Mutating a minibinder against a protein-tyrosine-phosphatase

The target is a protein-tyrosine-phosphatase from Gammaproteobacteria.

Target sequence: MSDRTDAFQIDSLNVYKGGVIGLARCPGRCRLDARGHLRRRSLDKDVVTIHNWGAAAVVSLVTLSELNHLGAGSLSSALSARNIVWYHCPIKDRQAPDVRFEAEWSKIEEKLLGLLCDQRRVLLHCAAGLGRTGTVAAKLLVASGVLAPQALARVRAVRPGTVETAAQVRYLLALCDA

Starting binder sequence: MSYDERAIRYAADRIEVGAIMLVAAGLRGEIERYHRELMREAARRPPPERRRQLRAIGEVLREILAALR

Modelled complex:
């Protein structure tokens, strides 16, 4: 039960000449066993995996309530202990980024692009690592110079099921109109 | 893992996240209320097709509730 299906999987997008955007589920996220009981996973083990992957920064797209409920309430301190910068830009599950997200995102987008241009690795996660994570990964590709339809296709090519809702797709396609 | 293997895993993960959030947020009471409403509808002798649907949903909800104990 704890083999390949339980591994903390990071799917990678190449950006510029050696930068990498990683897409993953919430680190330390609890599991349900075969009987439907919650089984805790080690947040520290997942953070070690993130560290060994080479993350310079992690962006969490879940709300603080979600972090706590998923078992990752200590994520910020666990990352700090390994000199990994943590950014928090919450998006409500299954929704497109809103004005509150944009306010937080505007503070960090240039920093993230700088890391990627400098061949560093940036991890994005939400709860399952699909909708919100895929949307923001594509948004970051657009910010790096990729057209939105191509960004969407690339994200979906590296991590199946990413960008889950029509609202998220519409959000991404509208970035080209701005 | 191959792309297709990850697709299957991530689809299952998405369902699991929903269940985790219900358990963690203490929404067990809402699941119990919904189950009771389904049982009341079934007791009113709905058409056979609706009755089959209610039975199937009720079985899933009972399994979820038993797992949340």
């Amino acid at each position: 039960m704890s083999d390949r299906t339980d591994a903390f999987q990071i799917d990678s997008l190449n950006v510029y000449k050696g930068g990498v955007i990683g897409l993953a589920r919430c680190p330390g996220r609890c599991r349900l066993d075969a009987r439907g009981h919650l089984r805790r996973r080690s947040l520290d083990k997942d953070v070690v995996t993130i560290h060994n992957w080479g993350a310079a920064a992690v962006v969490s797209l879940v709300t603080l309530s979600e972090l706590n409920h998923l078992g990752a309430g200590s994520l910020s301190s666990a990352l700090s202990a390994r000199n990994i910068v943590w950014y928090h830009c919450p998006i409500k599950d299954r929704q497109a980024p809103d004005v509150r997200f944009e306010a937080e995102w505007s503070k960090i987008e240039e920093k993230l692009l700088g890391l990627l241009c400098d061949q560093r690795r940036v991890l994005l996660h939400c709860a399952a690592g699909l909708g919100r994570t895929g949307t923001v990964a594509a948004k970051l590709l657009v910010a790096s110079g990729v057209l939105a339809p191509q960004a969407l296709a690339r994200v979906r090519a590296v991590r199946p099921g990413t960008v889950e809702t029509a609202a998220q797709v519409r959000y991404l396609l509208a970035l080209c109109d701005a | 893992m191959s792309y297709d293997e990850r697709a299957i895993r991530y689809a299952a993960d998405r369902i699991e996240v929903g269940a985790i959030m219900l358990v963690a947020a203490g929404l067990r009471g809402e699941i119990e209320r919904y189950h009771r409403e389904l049982m009341r509808e079934a007791a009113r002798r709905p058409p056979p097709e609706r009755r089959r649907q209610l039975r199937a949903i009720g079985e899933v909800l009972r399994e979820i509730l038993a797992a949340l104990r």

Nothing here is measured in the laboratory; every structure and outcome is a computed prediction.

The first trial changes the binder's tyrosine 3 to arginine, alanine 7 to glutamate and alanine 11 to leucine. Tyr3 hydrogen-bonds to the backbone of target Arg156 and rests against Ala157 and Pro160. Ala7 also meets that proline, while Ala11 has no lasting contact. The variant is predicted to bind more loosely than the starting design, which remains the baseline. It cannot be placed reliably on the target, but charged side chains may be poor partners for the nonpolar proline ring.

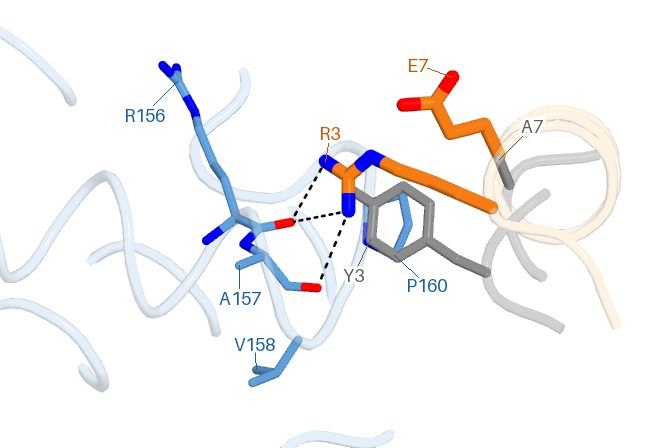
Tyrosine 3 to arginine and alanine 7 to glutamate near target Arg156, Ala157 and Pro160, with old side chains gray, new ones orange and target residues blue. Dashes in these pictures mark polar contacts in a single prediction; the text counts only contacts that most of the models share.

The second trial changes arginine 6 to phenylalanine, arginine 14 to tyrosine and alanine 24 to valine. Binder Arg6 forms a salt bridge with target Asp11, hydrogen-bonds to the Val158 backbone and lies against Gln9 and Pro160. Binder Arg14 pairs with target Asp93 and Glu164, and Ala24 touches target His69. In the model, these mutations leave the binder far worse at binding, with no dependable bound arrangement. Neutral aromatic rings cannot replace salt bridges, which is a likely cause.

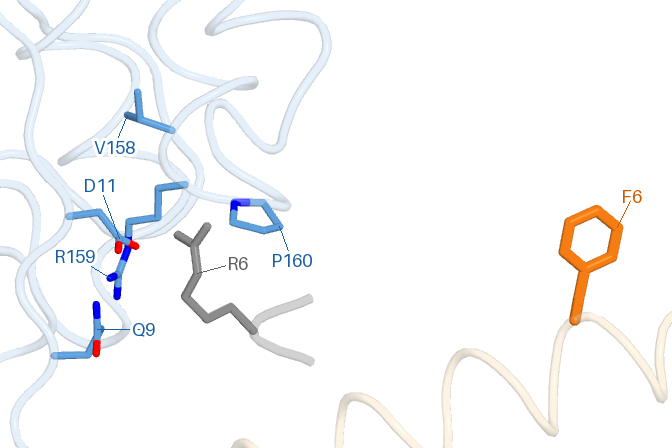
Arginine 6 to phenylalanine, overlaid on the baseline pose, near target Gln9, Asp11 and Pro160.

The third trial changes valine 17 to alanine, alanine 24 to arginine and alanine 67 to arginine. Binder Val17 sits against target Arg29, Ala127 and Ala128, Ala24 meets target His69, and Ala67 has no regular partner. Predicted binding falls sharply, and no clear pose emerges. Shortening the valine may leave a gap in the interface, though either new arginine could contribute.

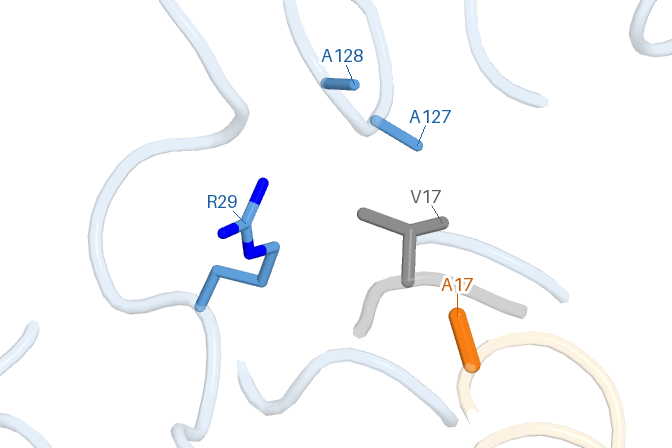
Valine 17 to alanine, overlaid on the baseline pose, near target Arg29, Ala127 and Ala128.

The fourth trial changes tyrosine 3 to aspartate, arginine 14 to asparagine and valine 23 to serine. On the target, the tyrosine covers Ala157 and Pro160, the arginine pairs with Asp93 and Glu164, and the valine touches Leu38. This binder is expected to bind much more weakly than the baseline. Its position is uncertain, but small polar replacements plausibly sacrifice both nonpolar packing and charge pairing.

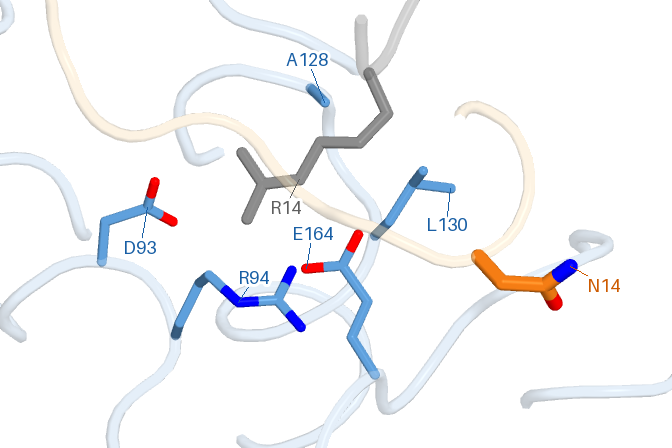
Arginine 14 to asparagine, overlaid on the baseline pose, near target Asp93, Arg94 and Glu164.

The fifth trial changes glutamate 5 to tyrosine, arginine 6 to asparagine and alanine 7 to methionine. Binder Glu5 has no stable contact, Arg6 pairs with target Asp11, and Ala7 lies against target Pro160. The prediction is much looser binding, without a trustworthy pose. Asparagine lacks arginine's reach and charge, and methionine might crowd the proline. The starting design is still the baseline.

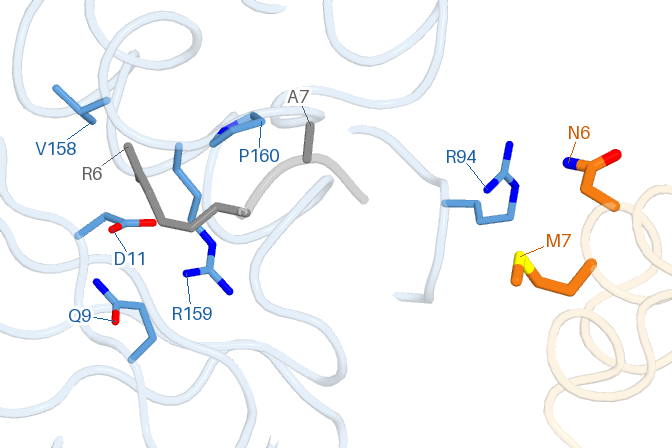
Arginine 6 to asparagine and alanine 7 to methionine, overlaid on the baseline pose, near target Asp11, Val158 and Pro160.

The sixth trial changes arginine 28 to aspartate in the binder's second helix, and glutamate 59 to leucine and leucine 68 to arginine in its third. None of these positions consistently touches the target. In the model, the binder becomes far better at binding, and all three mutations enter the baseline. The new residues make no lasting contact either, but binder Ile20 now meets target Arg31, and binder Val60 meets target Leu32 and Ala34. The benefit may be indirect, through how the helices settle, and cannot be assigned to any one mutation.

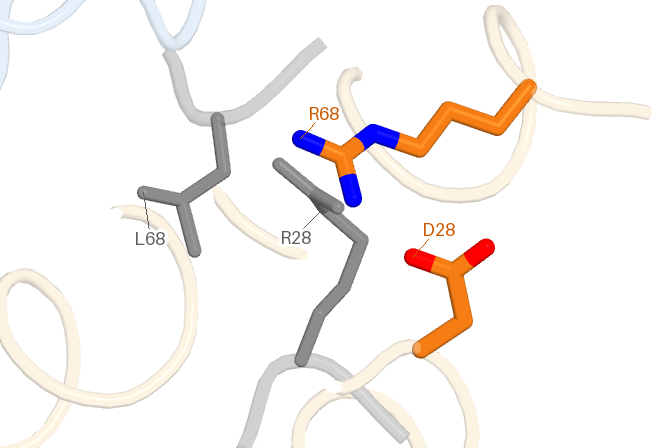
Leucine 68 to arginine and arginine 28 to aspartate, with the old binder overlaid on the new pose and no target residue near enough to draw.

The seventh trial changes tyrosine 3 to serine, arginine 9 to glutamine and alanine 12 to leucine. Binder Tyr3 engages target Arg156, Ala157 and Pro160. Binder Arg9 hydrogen-bonds to the target backbone at Thr5 and Ala7, close to the like-charged Arg25, while binder Ala12 has no regular partner. Computed binding is far below the new baseline. Ser3 only grazes target Pro160 and Gln9 only grazes target Thr5, suggesting that the lost contacts outweigh any relief of charge repulsion.

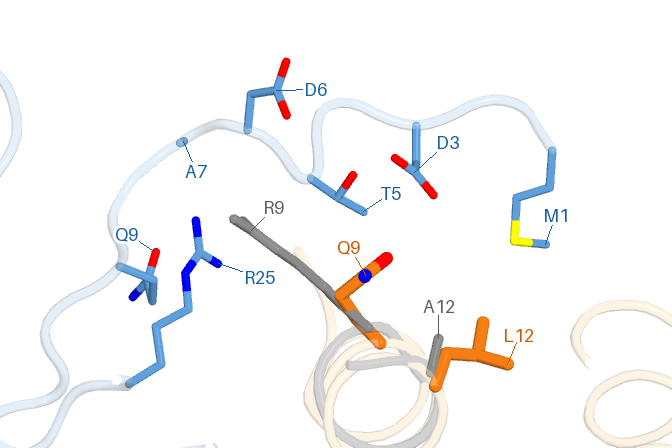
Arginine 9 to glutamine and alanine 12 to leucine near target Thr5, Ala7 and Arg25.

The eighth trial changes arginine 6 to tryptophan, methionine 21 to leucine and valine 60 to methionine. On the target, the arginine links Asp11 and Val158, the methionine lies against Glu66, His69 and Leu70, and the valine meets Leu32 and Ala34. This variant is predicted to bind much more weakly. Trp6 retains only target Pro160, Leu21 loses target His69, and Met60 merely brushes the surface. Binder Tyr3 also loses its hydrogen bond, so the arginine may help seat its neighbors, although all three mutated sites lose contact.

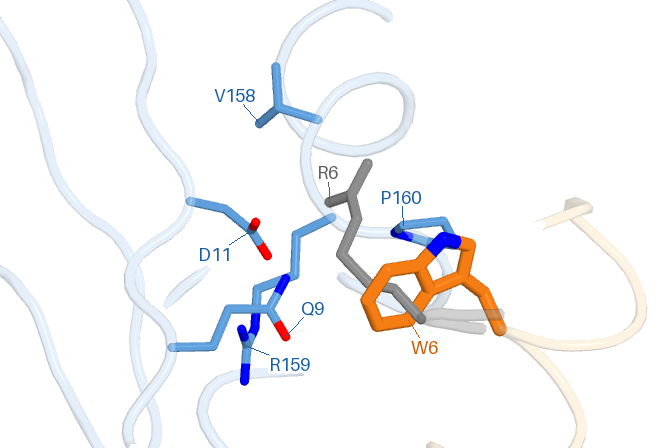
Arginine 6 to tryptophan near target Asp11, Val158 and Pro160.

The ninth trial changes tyrosine 3 to arginine, alanine 7 to glutamate and alanine 24 to arginine. The first two positions share target Pro160, and the third touches target His69. Modelled binding is much looser. Yet Arg3 hydrogen-bonds to the target backbone at Arg156 and Ala157, Glu7 keeps the proline contact, and Arg24 reaches target Leu38 and the His69 backbone. Binder Arg6, Arg9 and Ile20 each lose some packing, but the contacts do not clearly explain so large a decline.

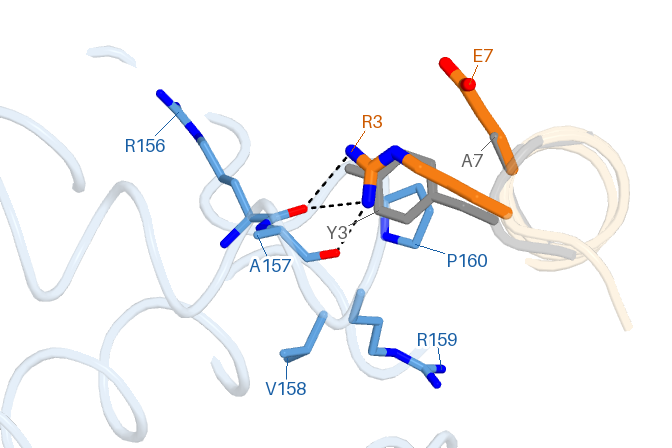
Tyrosine 3 to arginine and alanine 7 to glutamate near target Arg156, Ala157 and Pro160.

The tenth trial changes glutamate 16 to aspartate, valine 17 to serine and alanine 25 to lysine. Binder Glu16 forms salt bridges with target Arg29 and Arg31 and hydrogen-bonds to the Leu32 backbone. Val17 meets target Arg29, Ala127 and Ala128, and Ala25 skims target His69. The mutations leave the modelled binder far worse at binding. Asp16 keeps the charge but loses the salt bridges, probably because it is too short. Ser17 hydrogen-bonds to target Arg29 but loses Ala128, Lys25 leans on target His69, and binder Val60 loses its packing.

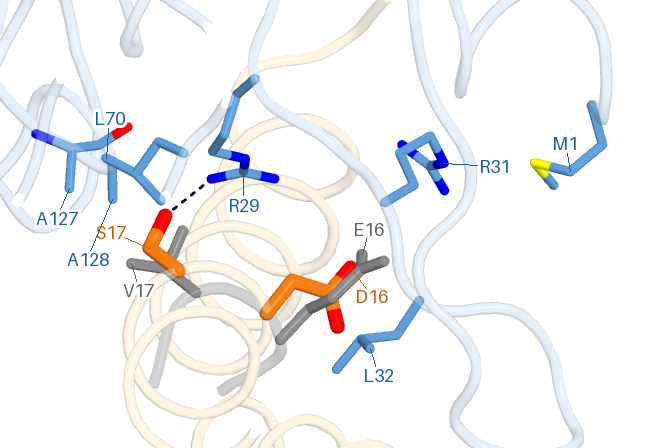
Valine 17 to serine and glutamate 16 to aspartate near target Arg29, Arg31, Ala127 and Ala128.

The eleventh trial changes leucine 27 to alanine in a binder loop, and glutamate 63 to aspartate and alanine 66 to glutamate in the third helix. None has a persistent target contact. Predicted binding rises, and all three mutations join the baseline. The replacements also stay off the target, and binder Val23 loses its contact with target Leu32, so the contacts do not explain the gain.

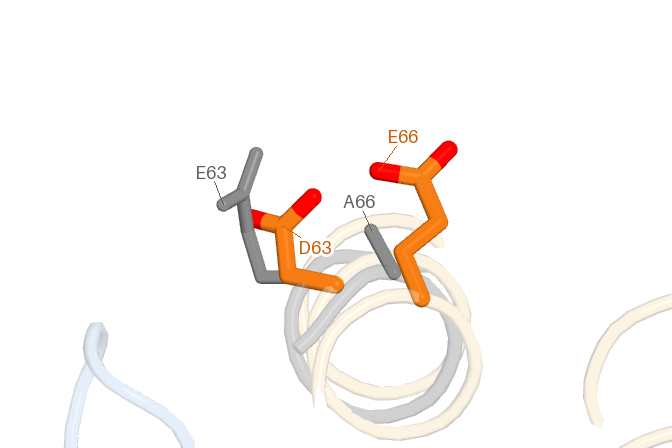
Glutamate 63 to aspartate and alanine 66 to glutamate, with no target residue near enough to draw.

The twelfth trial changes arginine 6 to glutamine, arginine 14 to histidine and isoleucine 64 to glutamate. The arginines pair with target Asp11, Asp93 and Glu164, and the isoleucine rests on target Gly36. This binder is expected to bind far more weakly than the baseline. The pose shifts: Gln6 keeps only target Pro160, and Glu64 has no lasting contact. His14 meets target Ala128 and Leu130 and hydrogen-bonds to Glu164, apparently too little to replace the salt bridges.

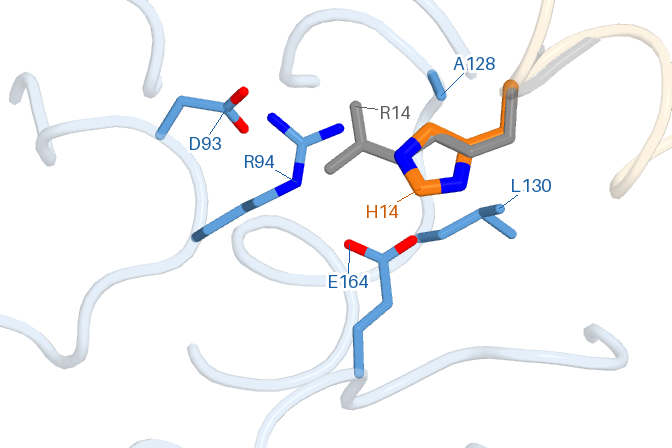
Arginine 14 to histidine near target Asp93, Ala128, Leu130 and Glu164.

The thirteenth trial changes alanine 7 to leucine, arginine 14 to leucine and alanine 25 to proline. On the target, these residues respectively touch Pro160, pair with Asp93 and Glu164, and graze His69. Computed binding is much looser, and the binder has no reliable placement. Leucine cannot pair with the acids, and proline may distort the end of the first helix.

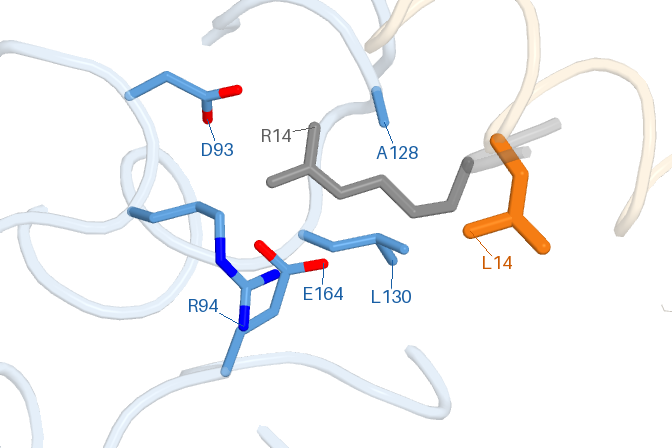
Arginine 14 to leucine, overlaid on the baseline pose, near target Asp93, Arg94 and Glu164.

The fourteenth trial changes tyrosine 3 to tryptophan, arginine 9 to tyrosine and glutamate 16 to asparagine. Binder Tyr3 covers target Ala157 and Pro160, Arg9 bonds to the backbone of target Thr5, and Glu16 pairs with target Arg29 and Arg31. In the model, the variant is far worse at binding. Trp3 and Tyr9 both keep hydrogen bonds to the target backbone, and Tyr9 also bonds to target Arg25. Asn16 has no stable contact, making the lost glutamate the likeliest cause, though it is not tested alone.

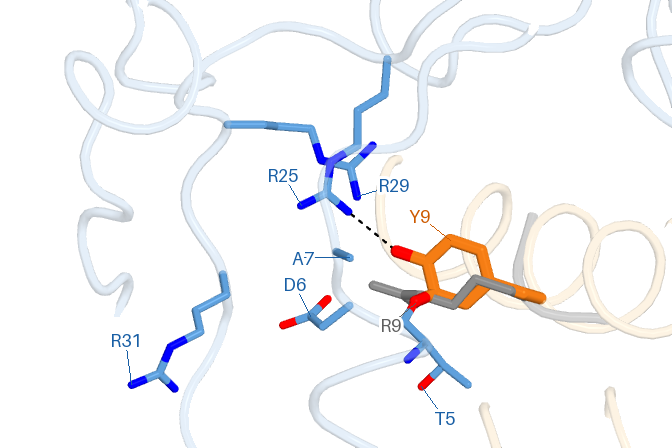
Arginine 9 to tyrosine near target Thr5 and Arg25.

The fifteenth trial changes tyrosine 3 to alanine, alanine 7 to glutamate and alanine 24 to arginine. The first two residues lie against target Pro160, the third against target His69. Predicted binding drops steeply. Ala3 hardly reaches the proline, Glu7 still touches it, and Arg24 again engages target Leu38 and His69, while binder Val60 loses its packing. Losing the tyrosine ring may matter, but the other two mutations also appear only in variants that fare worse.

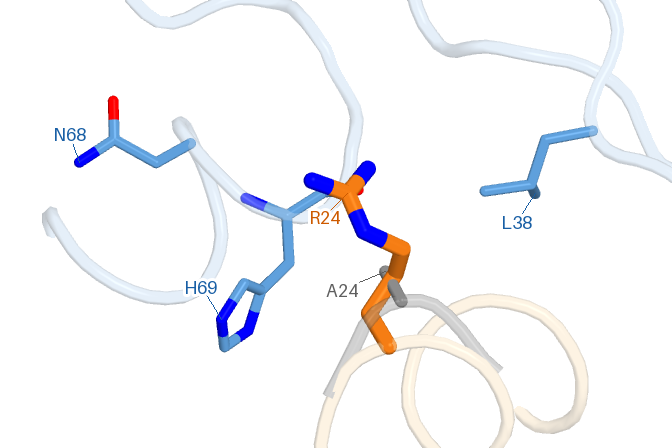
Alanine 24 to arginine near target Leu38, Asn68 and His69.

The best design is that of the eleventh trial, which also carries the sixth trial's mutations. It is predicted to bind far better than the start, with a confidently modelled interface.

Final binder sequence: MSYDERAIRYAADRIEVGAIMLVAAGADGEIERYHRELMREAARRPPPERRRQLRAIGLVLRDILEARR

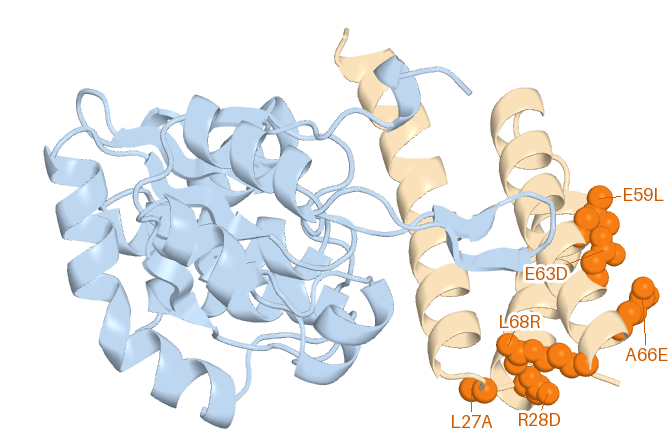
The final complex, with the target pale blue, the binder pale orange and side chains that differ from the start as orange spheres.

The predictions favor a first helix with long side chains that complement the target's charges: Arg6 for target Asp11, Arg14 for target Asp93 and Glu164, and Glu16 for target Arg29 and Arg31. They also favor close nonpolar fits, with aromatic Tyr3 and small Ala7 at target Pro160, Val17 at target Ala127 and Ala128, Val23 at target Leu38, and Met21 and small Ala24 at target His69. Binder Arg9 bonds to the target backbone, and Val60 and Ile64 add packing from the third helix. Binder Tyr10, Asp13 and Ile20 supply hydrogen bonds, salt bridges and packing respectively, but are never varied.

Because every trial combines mutations, these preferences are inferences. The predictions argue against neutralizing or shortening the salt-bridging residues, shrinking the nonpolar ones, or enlarging the interface alanines, even where new hydrogen bonds form. They favor keeping the binding face intact and varying positions outside it.